Nanobody mutations against a Spo0E-like protein

The target is a Spo0E-like sporulation regulatory protein from Tumebacillus.

Target sequence: MDRKKEILQRIVTVHGDRTEQLLDQRIEENRVVLENLRAVGASQNVLTDVEKQYADALHLKEAYYALKDQL

Starting nanobody, numbered sequentially: QVQLVESGGGLVQPGGSLRLSCAASGFVLFIPAMGWYRQAPGKQRELVARFAATGGTNYADSVKGRFTISGDNAKNTVYLQMNSLKPEDTAVYYCNALAEDNLDDDGDGDYWGQGTQVTVSS

The two are predicted to dock like this:
Amino acid sequence: MDRKKEILQRIVTVHGDRTEQLLDQRIEENRVVLENLRAVGASQNVLTDVEKQYADALHLKEAYYALKDQL
Amino acid sequence: QVQLVESGGGLVQPGGSLRLSCAASGFVLFIPAMGWYRQAPGKQRELVARFAATGGTNYADSVKGRFTISGDNAKNTVYLQMNSLKPEDTAVYYCNALAEDNLDDDGDGDYWGQGTQVTVSS
């Protein structure tokens, strides 16, 4: 939580009211990449890395909602 | 992982201008800073200009007034406008970015482009 709060504070400082839009953009970009890699049969090593990146984007947005009043 | 792609280098006469571009691609959560370094043959790589996501800029003394760094944090892109170019500006120019690209590691990742050649010659 502390690292997520730290990252979110930096993003809010730069993007202000557009923070949620940026977080949504990161999630959608990662989702599309992951879907494309699965469709072409990418190796498990590649899929595991991209799945982690997608999960990080999701977890950051979840933390945003949990911490919104403190940011 | 973040990949940086530079463009805009070339050959120009003294007094001329060039505009360098650098775009970050790949998986990133946030990019706190981007910038340009340069390296001439036989010399150490040196800072030219740095652009913070908060809007702050920093320049090497040798380029102040001639070079302008700008950026678009939403597009993960930085530009370097180089005016009044001199032969001593001849170097390979490297894009650099600090990036938050995961939730596990403390601190920012440090990424570099492949470089673009700038040559200022009569």
């Amino acid at each position: 939580m502390d690292r997520k709060k730290e990252i979110l504070q930096r993003i809010v400082t730069v993007h202000g009211d557009r923070t949620e839009q940026l977080l949504d953009q990161r999630i959608e970009e990662n989702r599309v990449v992951l879907e494309n890699l699965r469709a072409v049969g990418a190796s498990q090593n590649v899929l595991t890395d991209v799945e982690k990146q997608y999960a990080d984007a999701l977890h950051l947005k979840e933390a945003y909602y949990a911490l919104k009043d403190q940011l | 992982q973040v990949q940086l792609v530079e463009s805009g280098g070339g050959l120009v006469q003294p007094g001329g201008s060039l505009r360098l571009s650098c775009a970050a691609s790949g998986f990133v959560l946030f990019i706190p800073a981007m910038g340009w370094y340069r390296q001439a043959p036989g010399k150490q790589r040196e800072l030219v200009a740095r652009f913070a996501a908060t809007g702050g800029t920093n320049y090497a003394d040798s380029v102040k007034g001639r070079f302008t760094i700008s950026g678009d944090n939403a597009k993960n892109t930085v530009y370097l406008q180089m005016n009044s170019l001199k032969p001593e500006d001849t170097a390979v120019y490297y894009c650099n970015a600090l990036a938050e690209d995961n939730l596990d590691d403390d601190g920012d990742g440090d990424y570099w482009g492949q470089g673009t050649q700038v040559t200022v010659s009569s």

All structures and effects on binding here are computational judgments of a modelled interface, not measurements.

1. Does the variant with leucine 29 to phenylalanine and alanine 52 to serine show enhanced predicted affinity over the starting binder? No, comparable, so the start remains the incumbent. In CDR1, Phe29 keeps leucine's contacts with the target's Ala57 and Leu60 and also reaches Asp56. Position 52, in CDR2, has no consistent contact either way.

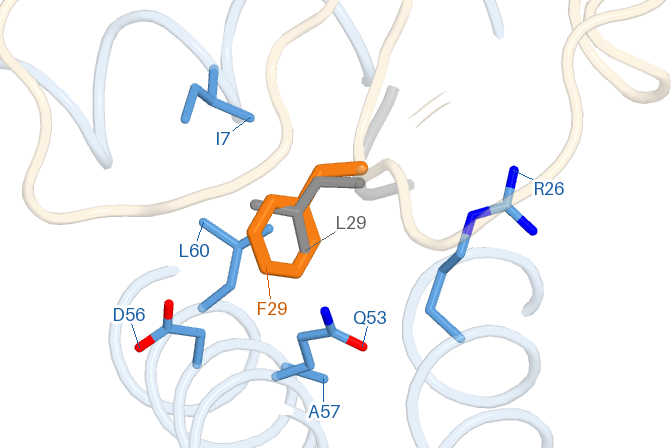
Leucine 29 to phenylalanine near the target's Asp56, Ala57 and Leu60, with the old side chain gray, the new one orange and target residues blue. Throughout, dashed lines are the polar contacts of just the one model drawn; some don't hold up in repeat predictions, and the text doesn't count them.

2. Would you expect leucine 29 to phenylalanine alone to loosen the binder's hold? No, the predicted hold is about the same, and the incumbent stays. The ring again adds the target's Asp56, but the binder's Leu103 loses its backbone hydrogen bond to that residue. Either hydrophobic side chain seems adequate.

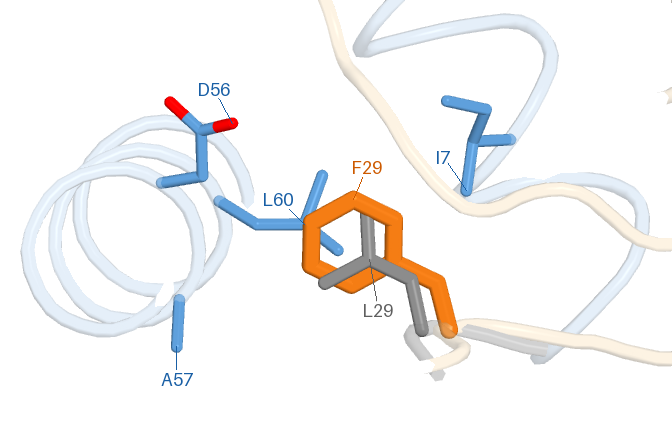
Leucine 29 to phenylalanine near the target's Ile7, Asp56, Ala57 and Leu60.

3. Suppose someone swaps in phenylalanine 27 to glycine and phenylalanine 30 to tyrosine, both in CDR1. Would that be an upgrade for binding? No, a predicted wash, and neither is kept. Gly27 gives up the ring's packing against the target's Asn30, Val33, Val50 and Gln53. Tyr30 trades the target's Val14 for Leu22 and a hydrogen bond to His15, so losses and gains may cancel.

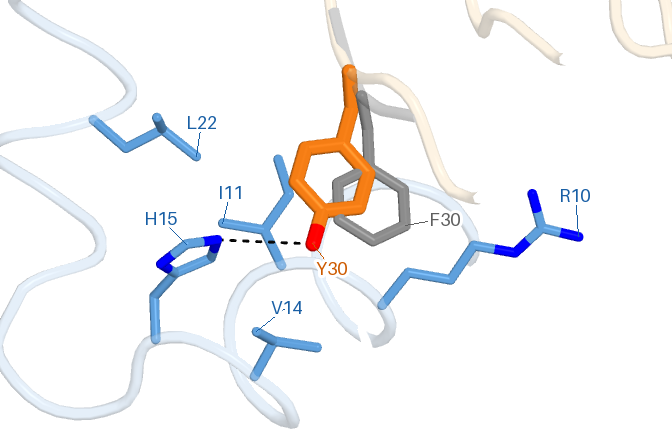
Phenylalanine 30 to tyrosine among the target's Arg10, Ile11, Val14, His15 and Leu22.

4. Does the variant with phenylalanine 27 to histidine and leucine 29 to valine show enhanced predicted affinity? No, diminished, so it is dropped. It has no reliable placement on the target, leaving its contacts unknown. Histidine is more polar, and the shorter valine may fall short of the target's Ala57 and Leu60, but neither is tested alone.

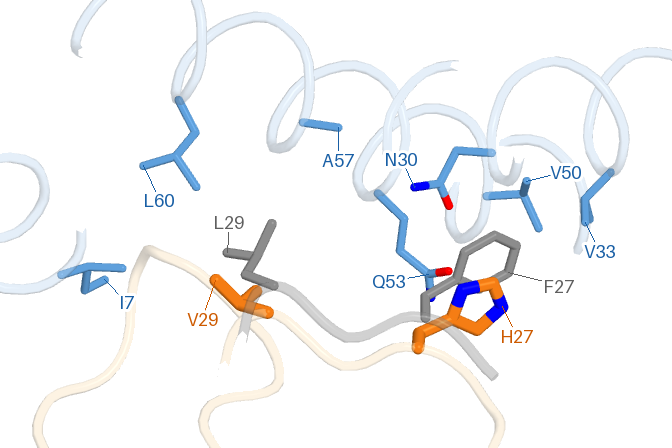
Phenylalanine 27 to histidine and leucine 29 to valine near the target's Val33, Val50, Ala57 and Leu60.

5. Would you expect alanine 53 to leucine and glutamate 100 to tyrosine to loosen the hold? Yes, it is predicted to loosen, and the incumbent stands. The variant's position is uncertain. Tyrosine cannot replace CDR3 Glu100's salt bridges to the target's Arg3 and Arg10, and leucine may crowd the target's Val14, where CDR2's small Ala53 rests.

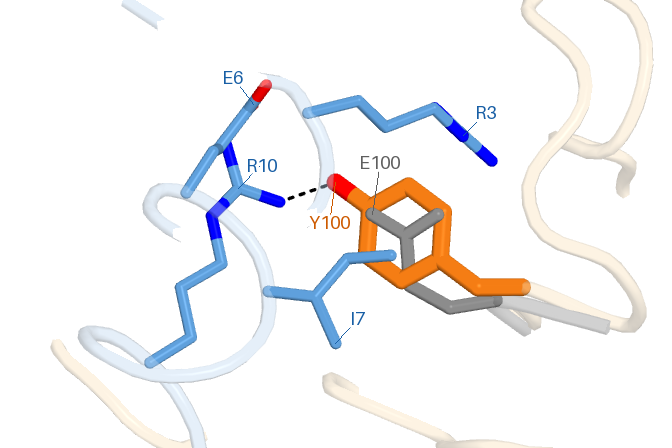
Glutamate 100 to tyrosine near the target's Arg3, Glu6, Ile7 and Arg10.

6. Would swapping in proline 32 to glutamate be an upgrade? No, the prediction is a wash, so proline stays. This CDR1 residue exchanges packing against the target's Arg10 for a salt bridge. The binder's Glu100 and Asp108 already pair with that arginine, so another acid may add little.

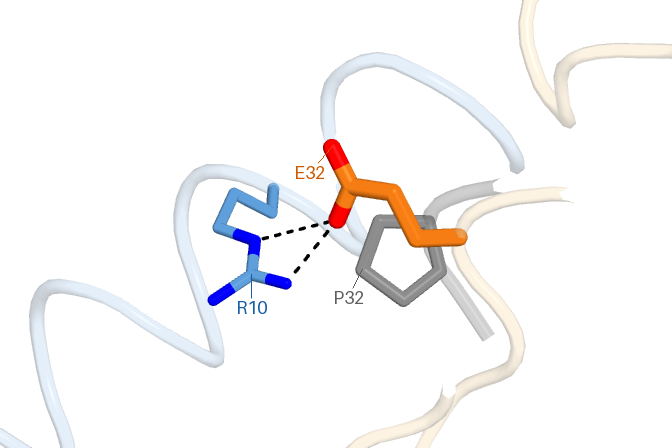
Proline 32 to glutamate beside the target's Arg10.

7. Does the variant with phenylalanine 27 to threonine and valine 28 to phenylalanine show enhanced predicted affinity? Yes, enhanced, and it becomes the incumbent. Thr27 loses the target's Val50 but keeps Asn30, Val33 and Gln53, hydrogen bonding to Gln53 through side chain and backbone. Phe28 lies against the target's Arg26, where valine made a backbone hydrogen bond. Aromatic rings suit arginine, though either mutation could explain the gain.

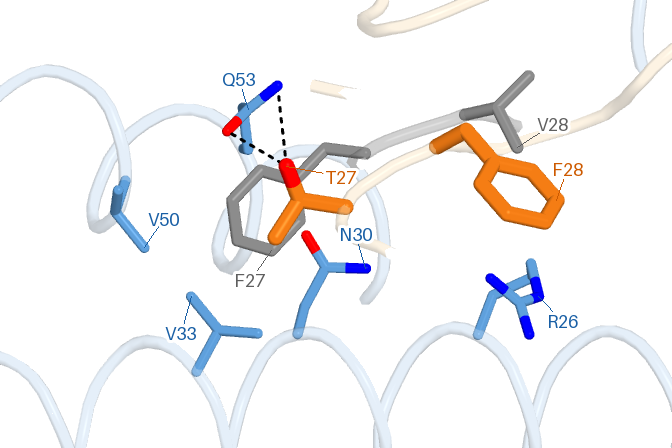
Phenylalanine 27 to threonine and valine 28 to phenylalanine near the target's Arg26, Asn30, Val33, Val50 and Gln53.

8. Would you expect glycine 26 to proline and phenylalanine 30 to leucine to loosen the hold? Yes, the predicted hold is far looser, and both are discarded. No dependable complex emerges. Proline may distort CDR1 where glycine grazed the target's Arg26 and Glu29, or leucine may poorly replace the ring against the target's Arg10, Ile11 and Val14.

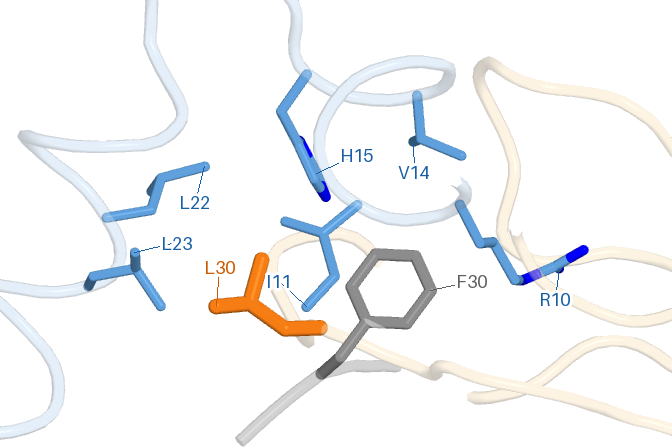
Phenylalanine 30 to leucine near the target's Arg10, Ile11, Val14 and Leu22.

9. Suppose someone swaps in alanine 53 to tyrosine and leucine 103 to tyrosine. Is that an upgrade? No, a large predicted downgrade, with no trustworthy placement, so the incumbent stays. Ala53 met the target's Val14, while CDR3's Leu103 nestled against the target's Lys4 and Asp56, with backbone hydrogen bonds to Arg3 and Asp56. Either site might lack room for tyrosine.

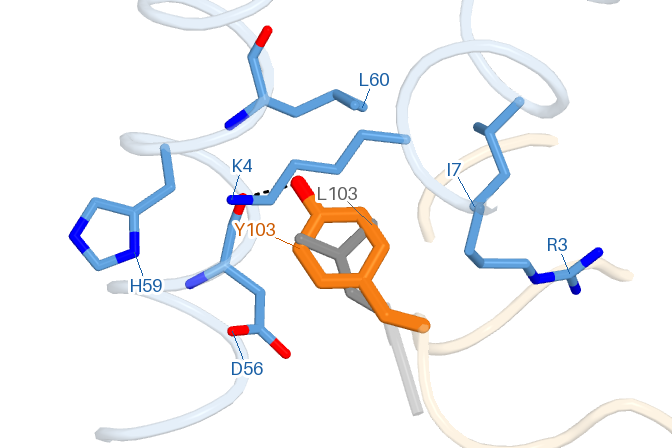
Leucine 103 to tyrosine near the target's Arg3, Lys4, Asp56 and Leu60.

10. Does leucine 103 to tyrosine alone enhance predicted affinity? No, it is greatly diminished, and the variant is dropped. Again the binder finds no convincing position. This mutation suffices for a large loss, perhaps because the long, polar-tipped ring fits badly by the target's Lys4 and Asp56.

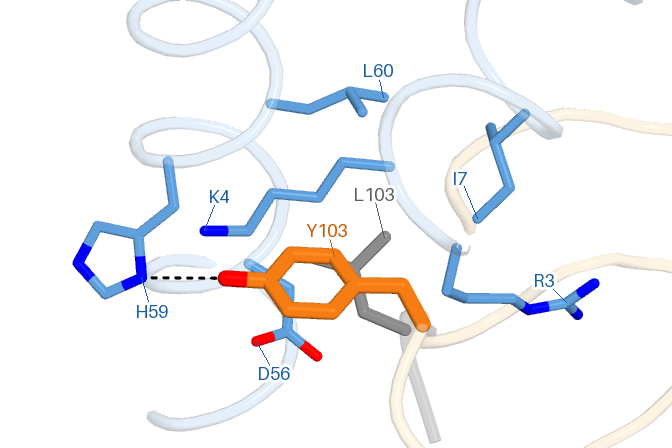
Leucine 103 to tyrosine near the target's Lys4, Ile7, Asp56 and His59.

11. Would you expect threonine 27 to serine and glycine 107 to isoleucine to loosen the hold? No, the predicted hold is essentially unchanged, and neither is adopted. Ser27 loses the target's Asn30 and Val33 but still hydrogen bonds to Gln53, suggesting the hydroxyl matters more than threonine's methyl. In CDR3, Gly107 only brushed the target's Arg3, and isoleucine finds no lasting partner.

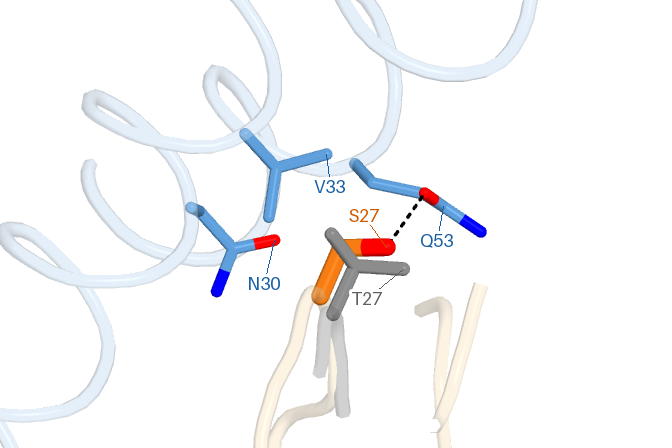
Threonine 27 to serine near the target's Asn30, Val33 and Gln53.

12. Would swapping in asparagine 102 to leucine be an upgrade? No, a steep predicted downgrade, so the incumbent remains. In CDR3, Asn102 made a backbone hydrogen bond to the target's Arg3 and leaned on Asp56. The variant cannot be placed reliably, and a larger, wholly nonpolar side chain may be unsuited to these charged surroundings.

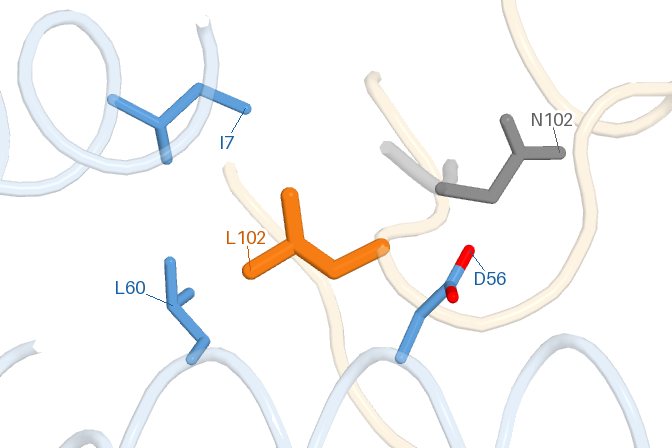
Asparagine 102 to leucine, overlaid on the earlier design's pose, near the target's Ile7, Asp56 and Leu60.

13. Does the variant with phenylalanine 28 to isoleucine and alanine 53 to valine show enhanced predicted affinity? No, sharply diminished, and it is set aside. Its binding arrangement is unresolved. Isoleucine removes the ring from the target's Arg26, and valine adds bulk beside the target's Val14. Every enlargement of Ala53 has lost ground, but always alongside another mutation.

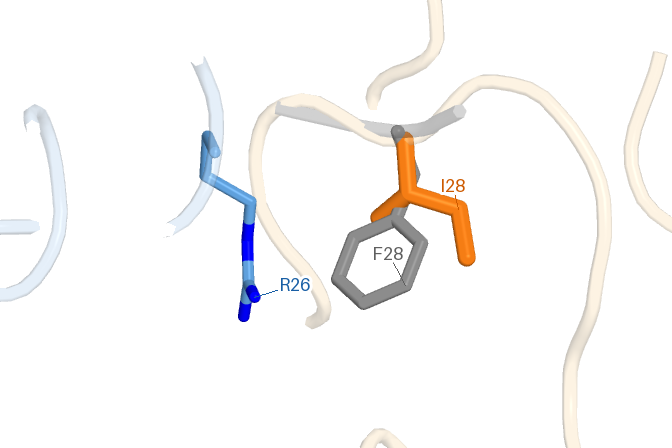
Phenylalanine 28 to isoleucine beside the target's Arg26.

14. Would you expect leucine 103 to isoleucine to loosen the hold? No, it is predicted to tighten, making this the incumbent. Ile103 keeps the packing against the target's Lys4 and Asp56 and the backbone bond to Asp56, but loses the one to Arg3. The binder's Asp108 gains a salt bridge to the target's Arg10. Branching nearer the backbone may settle CDR3 more favorably, though the contacts alone do not establish why.

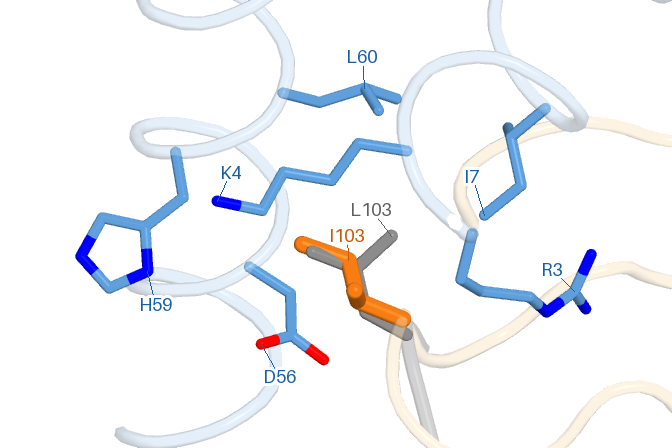
Leucine 103 to isoleucine near the target's Arg3, Lys4, Asp56 and Leu60.

15. Suppose someone swaps in threonine 54 to glycine and isoleucine 103 to leucine. Is that an upgrade? No, a predicted downgrade, so Thr54 and Ile103 stay. In CDR2, threonine skimmed the target's Thr13 and Val14, while glycine skims only Val14. Leu103 regains its backbone bond to the target's Arg3. The loss fits the preference for isoleucine, although glycine may contribute.

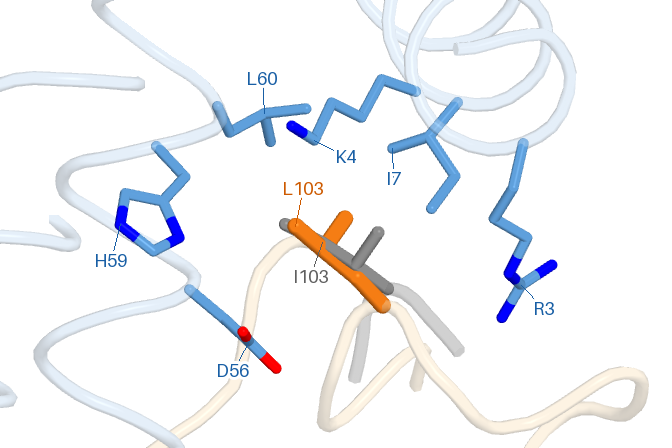
Isoleucine 103 to leucine near the target's Arg3, Lys4, Asp56 and Leu60.

16. Does the variant with phenylalanine 30 to tyrosine and asparagine 102 to threonine show enhanced predicted affinity? Yes, enhanced, and it takes over as incumbent. Tyr30 leaves the target's Arg10 and Val14, keeps Ile11, reaches Leu22 and hydrogen bonds to His15. Asn102 had only glancing contacts in the previous incumbent, whereas Thr102 meets the target's Lys52 and makes a backbone hydrogen bond to Arg3. Both add polar interactions, and the credit cannot be divided.

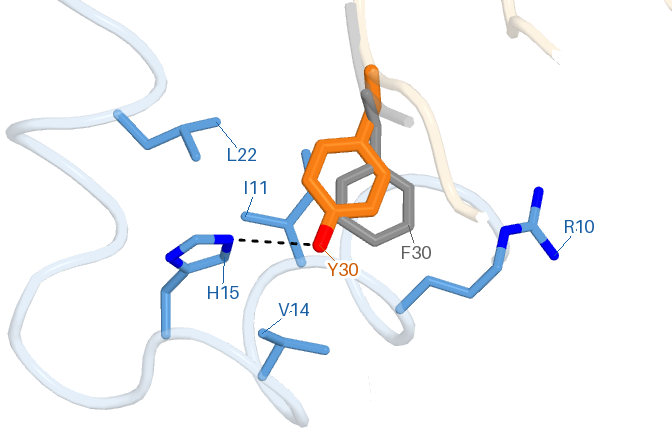
Phenylalanine 30 to tyrosine among the target's Arg10, Ile11, Val14, His15 and Leu22.

This last variant is the best overall, carrying Thr27, Phe28, Tyr30, Thr102 and Ile103. It is predicted to bind far better than the start, with moderate confidence in its modelled interface.

Final sequence: QVQLVESGGGLVQPGGSLRLSCAASGTFLYIPAMGWYRQAPGKQRELVARFAATGGTNYADSVKGRFTISGDNAKNTVYLQMNSLKPEDTAVYYCNALAEDTIDDDGDGDYWGQGTQVTVSS

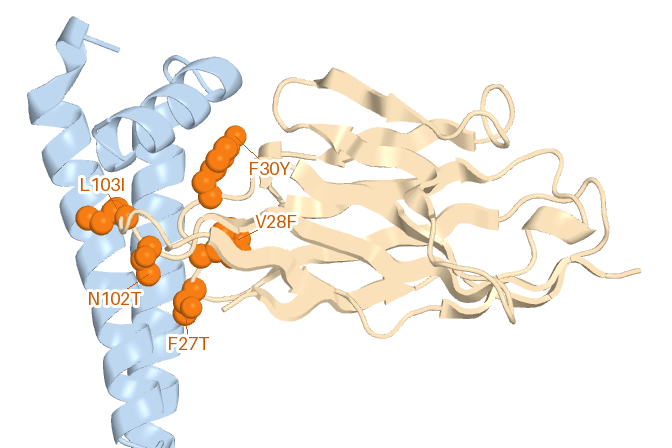
The final complex, with the target pale blue, the binder pale orange and side chains that differ from the start as orange spheres.

What does this target want from a binder? The predictions favor CDR1 and CDR3 carrying the interface against its helices. In CDR1, they favor a small hydroxyl side chain at 27 for the target's Gln53, a ring at 28 against Arg26, leucine or phenylalanine at 29 for Ala57 and Leu60, and tyrosine at 30 reaching His15. In CDR3, they favor small, polar threonine at 102 and isoleucine at 103 against the target's Lys4 and Asp56. The favored residues at 27, 28, 30 and 102 gained only in pairs. The best design also retains the acids Glu100, Asp104 and Asp108, paired with the target's Arg10, Lys52 and Arg3 respectively, although Asp104 sits near the target's like-charged Asp56.

The predictions argue most clearly against leucine at 102 and tyrosine at 103. On the weaker evidence of paired mutations, they also discourage enlarging Ala53, removing Glu100's charge, placing proline at 26, shortening Leu29, putting histidine at 27, or losing the rings at 28 and 30.